# Shaping a minibinder against a Lactococcus IrrE-like domain

The target was an IrrE N-terminal-like domain-containing protein from Lactococcus, possibly one domain of it: MKSVQEILQETGCTIIWNHSNAKGLYIKELNCIYLSLDYEELETKSFLYHECGHLLSEDTKAQLKSVELKQERKANDFMIGACIDEVAPDYEDCPYLLTACEIISRFNLPEKLFDDITVAIKNYLVKHNWVS

The starting design was an 88-residue minibinder: PPFKDLSDEERRERLRRIAKEYLGDLYTDEELEELLDVLMTKEKKKFIDDIVEEYTKQGYSAEELLGMIVQAFFVRLFRPKDVFERRR

Here is the predicted structure of the unmutated complex.
């Protein structure tokens, strides 16, 4: 999977930083991602990764709620993978500590993603031949 | 009143205030007036109004959206080789 840096370089997407209550926003028509300056580093990275998920799918405003939910699920799946990729190297010698609770805590992710994150961690551990 | 319903004079002044707020000291007076001229074209007015209408329905602030639009156009018009990247 391409890194976020590679994605931004290839698409030419511009990151715009502001102080705001909005965590992140991808606007396809502008080819830019708005990010808030008001959050901690890893939490901000999770917002960037989520918006990069929309960028990769070239998401626009969905007219149907079912399409909107699908877009958000895909963006969350990309974000989860990127968050795991970000921190997993720290756990190479202790993979049993790489848990959904740890990822949620470090990135301040929504608790509702617990099951999705758990599956993604298992897939990561299998792919890298790590003992969980 | 909604941004789309402002007179041309009111709209230009609102965009000027937003540019000063969101671009800080990163522009010359000439760059500012050229930016505003571009944003006030018929095509860009509709483009801006459509974005603001669409994203405010999602709960985003119209002022934040306008700031984002102003920043994007400024970079593309005047700093196309400078990748602006700021993290706290």

The site spanned target strands carrying Ile16, Trp17, Asn18, Leu25, Ile27 and Tyr34, and a helical turn carrying Glu29 and Leu30. The binder met it with helix 3 (Phe47, Ile51, Tyr55), the following loop (Tyr60), helix 4 (Met68, Ile69, Gln71, Arg76) and a C-terminal loop (Arg86). Nothing was measured: all structures and outcomes here were computed.

## The C-terminal loop and target Trp17

There was reason to expect that R86N made binding neither appreciably stronger nor weaker. Binder Arg86 had rested against target Trp17, whereas the shorter asparagine found no lasting partner, which suggested that the contact mattered little here. The starting design remained the running best.

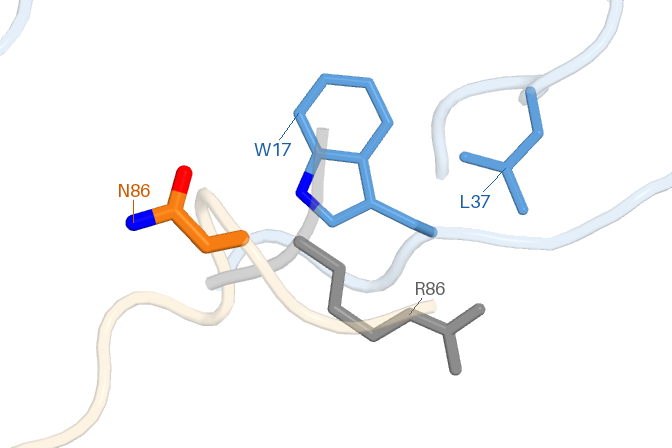
R86N near target Trp17 and Leu37, with the old side chain in gray, the new one in orange and target residues in blue. Only one of the repeated predictions is pictured each time, with dashes for its possible hydrogen bonds; some don't hold up in repeat predictions, and the text doesn't count them.

For R86K, the predicted verdict was a roughly equivalent binder. Lysine preserved the positive charge but lay against target Leu37 instead of Trp17. Exchanging one nonpolar neighbor for another brought no evident benefit, and the mutation was not kept.

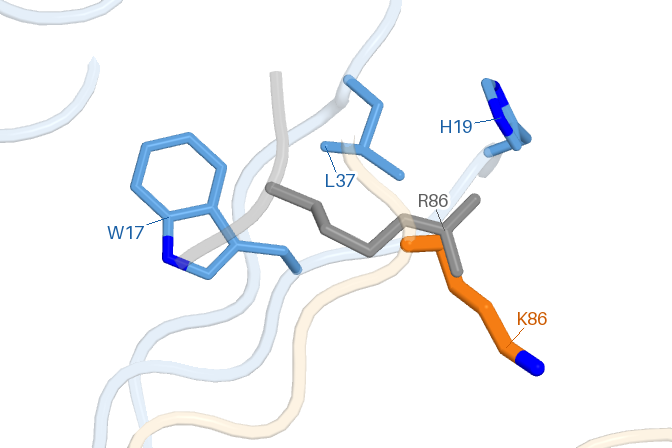
R86K near target Trp17, His19 and Leu37, with the old binder laid onto the new pose.

V83L/F84L drew a computed call of far better. Binder Val83 had made no stable contact, but Leu83 formed a backbone-to-backbone hydrogen bond with target Trp17. Leu84 only brushed the target's Thr14, Ile15 and Trp17, much as phenylalanine had brushed the latter two. Because the new bond involved main-chain atoms, the pair probably helped the loop settle along the target strand. This design became the running best.

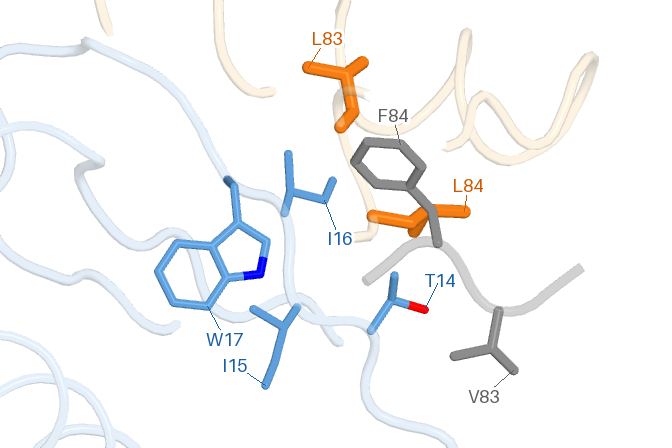
V83L/F84L beside target Thr14, Ile15, Ile16 and Trp17.

## Helices and loop around target Ile16 and Leu30

Q58R/Q71Y yielded a binder predicted to grip far less firmly than the running best. Binder residue 58 lay against target Lys61 either way. On helix 4, Tyr71 leaned on target Ile16 in place of glutamine's hydrogen bond to Asn18. Despite new loop contacts, binder Val75 left Ile16 and Leu83 lost its backbone bond, so the ring may have crowded its neighbors. The pair was dropped.

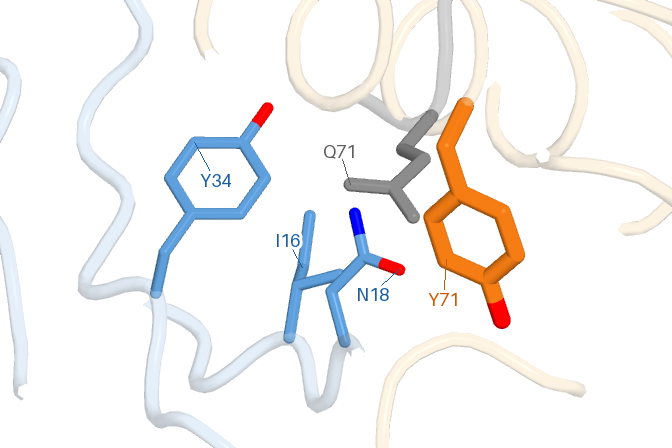
Q71Y with target Ile16, Asn18 and Tyr34.

There was reason to expect that A72L/L84I made binding much weaker. Binder Ala72 had touched target Leu30, and leucine also reached Thr14, Ile16 and Cys32. Yet Ile84 had no steady partner, and binder Met68, Val75 and Arg86 all gave up interactions. Extra bulk at position 72 may have propped the surfaces apart, although the loop mutation could also have been responsible. Neither was kept.

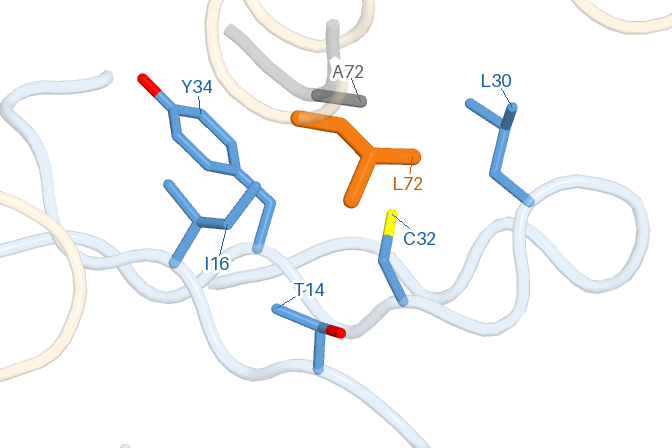
A72L among target Thr14, Ile16, Leu30, Cys32 and Tyr34.

For F47I/R86P, the modelled verdict was an impaired binder. Binder Phe47 had covered target Glu29 and Leu30, while isoleucine merely grazed Glu29. In the running best, binder Arg86 hydrogen-bonded to target Thr44 and the Tyr39 backbone. Proline, which restricts the chain and cannot donate hydrogen bonds, lost these, and the Leu83 backbone bond went too. Either mutation could have contributed, and both were discarded.

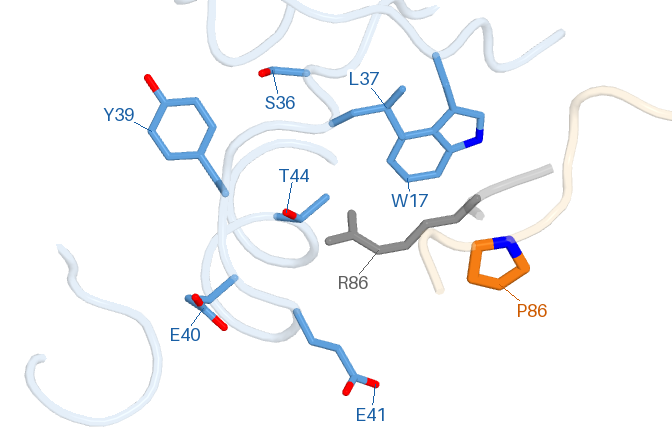
R86P near target Trp17, Leu37, Tyr39 and Thr44.

On V75A/L84F, the computed call was far worse. Shortening binder Val75 removed its contact with target Ile16, which binder Phe84 now touched instead. Hydrogen bonds from binder Gln71, Leu83 and Arg86 were lost, perhaps because the ring drew the loop out of position. The running best stood.

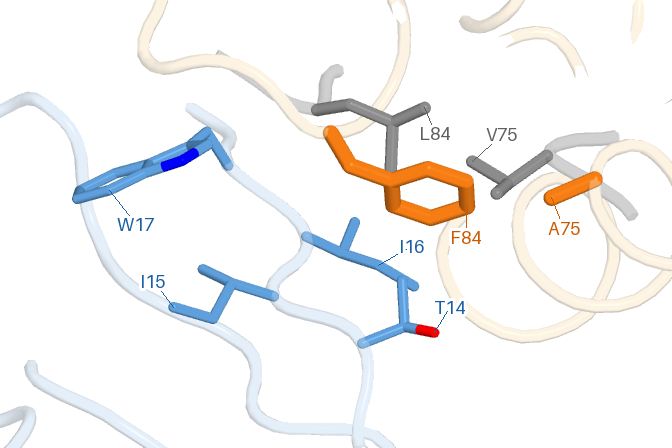
V75A/L84F beside target Thr14, Ile15, Ile16 and Trp17.

## Helices 3 and 4 across the target strands

L65W/Q71S yielded a binder expected to hold the target far less firmly. Binder Leu65 had lacked a steady contact, and Gln71 had hydrogen-bonded to target Asn18. The mutant could not be placed reliably on the target, so its contacts offered no explanation. It was set aside.

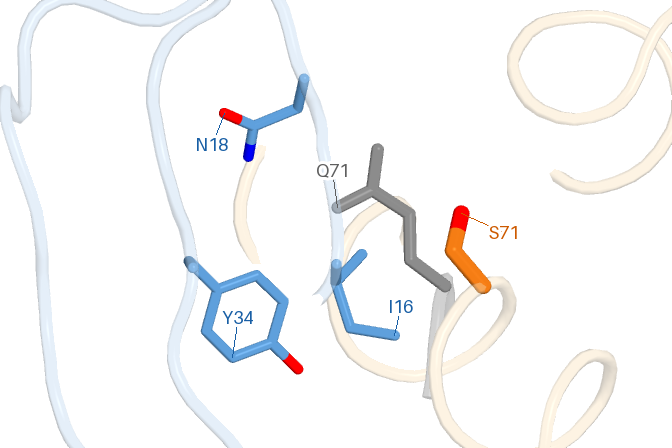
Q71S with target Ile16, Asn18 and Tyr34.

M68E was expected to make binding much weaker. Binder Met68 had nestled against target Leu25, Ile27 and Tyr34, and with glutamate the binding arrangement became uncertain. A likely reason was the cost of stripping water from a charged group to set it on a hydrophobic patch. Methionine stayed.

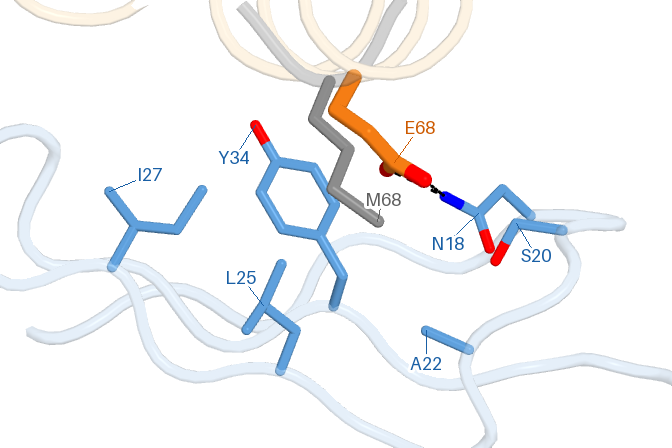
M68E near target Leu25, Ile27 and Tyr34.

For I51K/Y60M, the predicted verdict was a comparable binder. Binder Lys51 formed a salt bridge with target Glu29 but gave up isoleucine's contact with Leu30, while Met60 lay on target Leu25 as tyrosine had. Gains and losses may have cancelled, since salt bridges near solvent often add little. The pair was not carried forward.

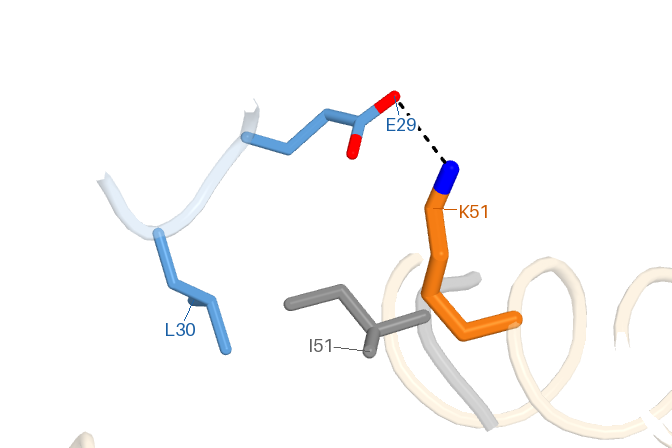
I51K beside target Glu29 and Leu30.

E64Y/Q71M drew a computed call of better. Binder Glu64 had only skimmed target Asn21 and Ala22, whereas tyrosine sat against Ala22. Met71 exchanged glutamine's hydrogen bond for packing against target Ile16, Asn18 and Tyr34. Both mutations plausibly buried more nonpolar surface, though their shares could not be separated. This design became the running best.

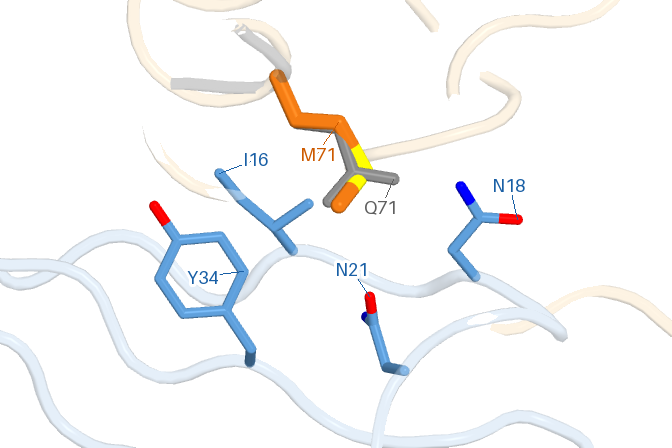
Q71M with target Ile16, Asn18, Asn21 and Tyr34.

F73A/L84I yielded a binder modelled as gripping far less firmly. Binder Ala73 lost phenylalanine's light touch on target Leu30, and neighboring Ala72 lost that partner too, although Ile84 gained a backbone hydrogen bond to target Trp17. These modest shifts hardly explained so large a drop. Both designs containing Ile84 fared badly, but neither isolated it. The pair was dropped.

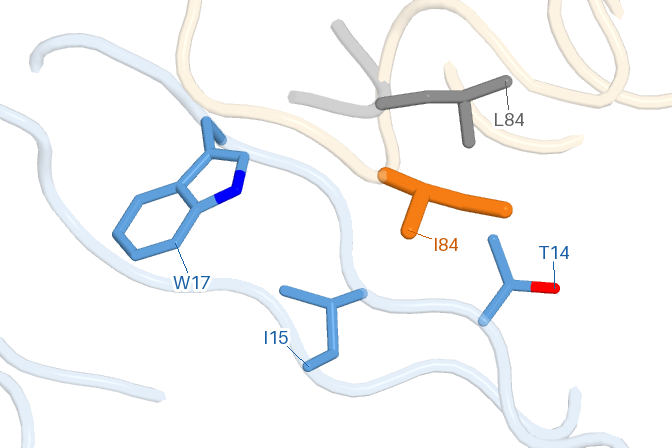
L84I beside target Thr14, Ile15 and Trp17.

There was reason to expect that M71N greatly weakened binding. Binder Met71 had spanned target Ile16, Asn18 and Tyr34, and with asparagine no dependable placement emerged. Since the similarly polar glutamine had been accommodated, insufficient reach probably mattered alongside the loss of hydrophobic surface. Met71 was retained.

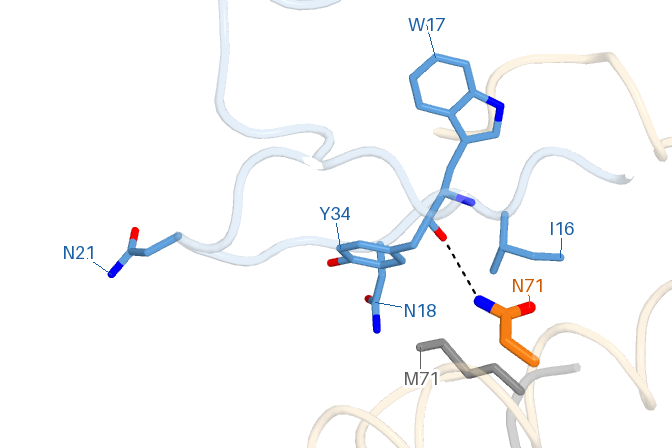
M71N near target Ile16, Asn18 and Tyr34.

For M68F, the predicted verdict was an improved binder. Binder Met68 had contacted target Ile27 and Tyr34. Phenylalanine gave up a backbone hydrogen bond to Tyr34 but kept that packing and extended it to Leu25, Leu30, Cys32 and Ile33. A broad, rigid ring apparently filled this hydrophobic patch more completely, consistent with glutamate's poor showing there. This design became the running best.

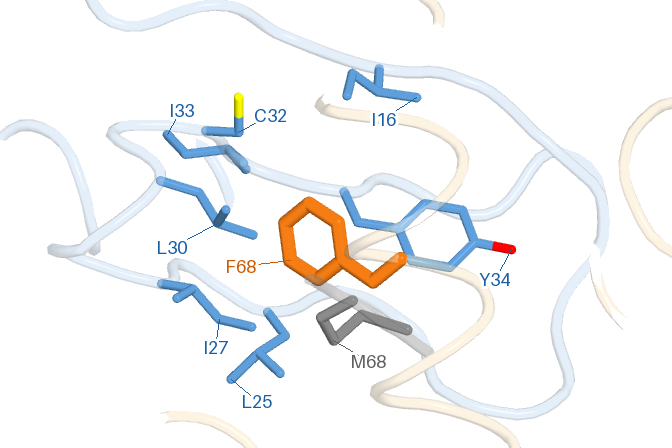
M68F among target Leu25, Ile27, Leu30, Cys32, Ile33 and Tyr34.

## The rim of the interface

On L65M, the computed call was worse. Binder Leu65 had grazed target Leu25 and Ile27, and methionine grazed only Ile27. Helix 3 contacts shifted: binder Glu54 lost its salt bridge to target Lys61, which binder Gln58 now engaged, and Ile51 left target Ile27. Leucine may have helped position the helices, though its direct contacts explained little. Leu65 stayed.

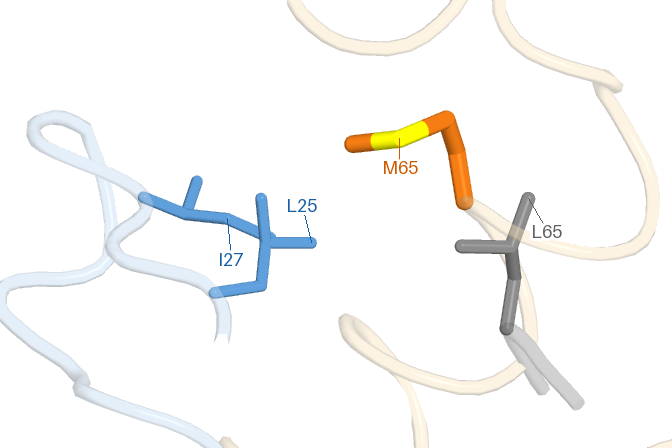
L65M beside target Leu25 and Ile27.

Y22H/F47N yielded a binder predicted to hold on far less firmly. On helix 1, binder residue 22 hydrogen-bonded to target Asn18 before and after. Binder Asn47, however, abandoned target Glu29 and Leu30, and binder Phe68 and Ala72 also lost Leu30. Removing the ring at position 47 seemed the likelier cause, echoing F47I/R86P, but neither design tested it alone. The pair was discarded.

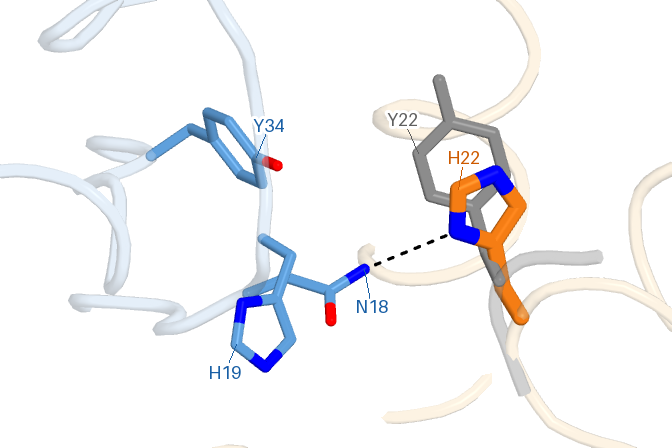
Y22H near target Asn18, His19 and Tyr34.

L83W was expected to make binding far weaker. Binder Trp83 reached target Leu8 and Ile15, but the backbone bond to Trp17 disappeared, as did the salt bridge from binder Glu54. The bulky indole probably found room only by pulling the loop off the strand. Of valine, leucine and tryptophan, only leucine had made that backbone bond, and it was kept.

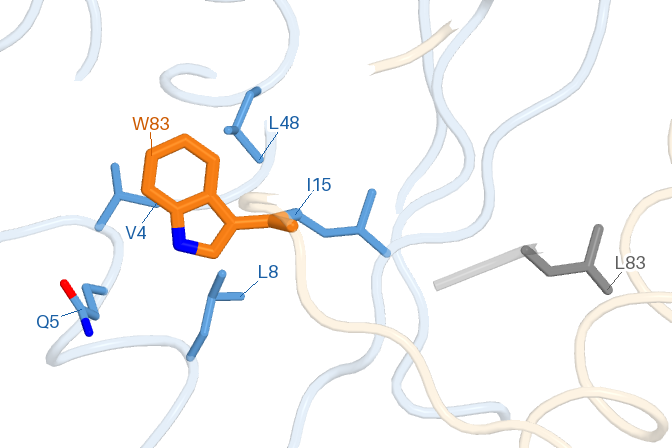
L83W near target Val4, Leu8, Ile15 and Leu48, with the old binder laid onto the new pose.

## The whole interface

The best design overall carried E64Y/M68F/Q71M/V83L/F84L and was predicted to bind far better than the start, with a confidently modelled interface.

Its sequence was: PPFKDLSDEERRERLRRIAKEYLGDLYTDEELEELLDVLMTKEKKKFIDDIVEEYTKQGYSAEYLLGFIVMAFFVRLFRPKDLLERRR

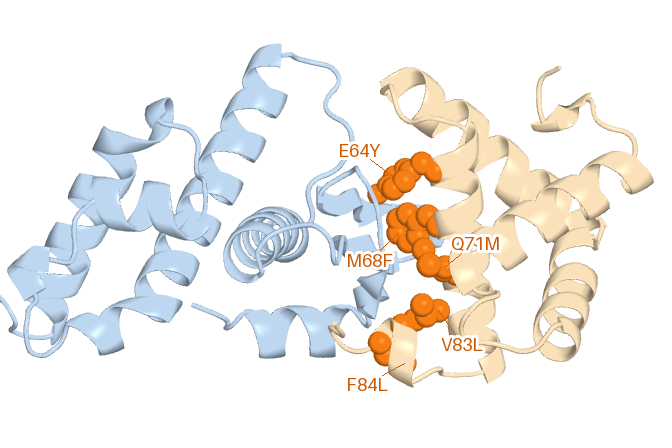
The final complex, with the target in pale blue, the binder in pale orange and the mutated side chains as orange spheres.

The predictions favored a hydrophobic face on binder helix 4: an aromatic ring at position 68 over target Leu25, Ile27, Leu30 and Tyr34, and a long, flexible, nonpolar side chain at 71 across Ile16, Asn18 and Tyr34. Evidence from paired mutations also supported binder Tyr64 on target Ala22, a small Ala72 and an aromatic Phe47 on Leu30, and Val75 on Ile16. In the loop, the predictions favored leucines at 83 and 84, with the backbone of 83 bonded to target Trp17.

They disfavored a negative charge at binder position 68, a short polar residue at 71, methionine at 65 and tryptophan at 83. Positions 51 and 60 tolerated the pair tried, and 86 accepted asparagine or lysine in the starting design. Overall, the predictions favored filling the target's hydrophobic patch while leaving the binder's loop paired with the target strand.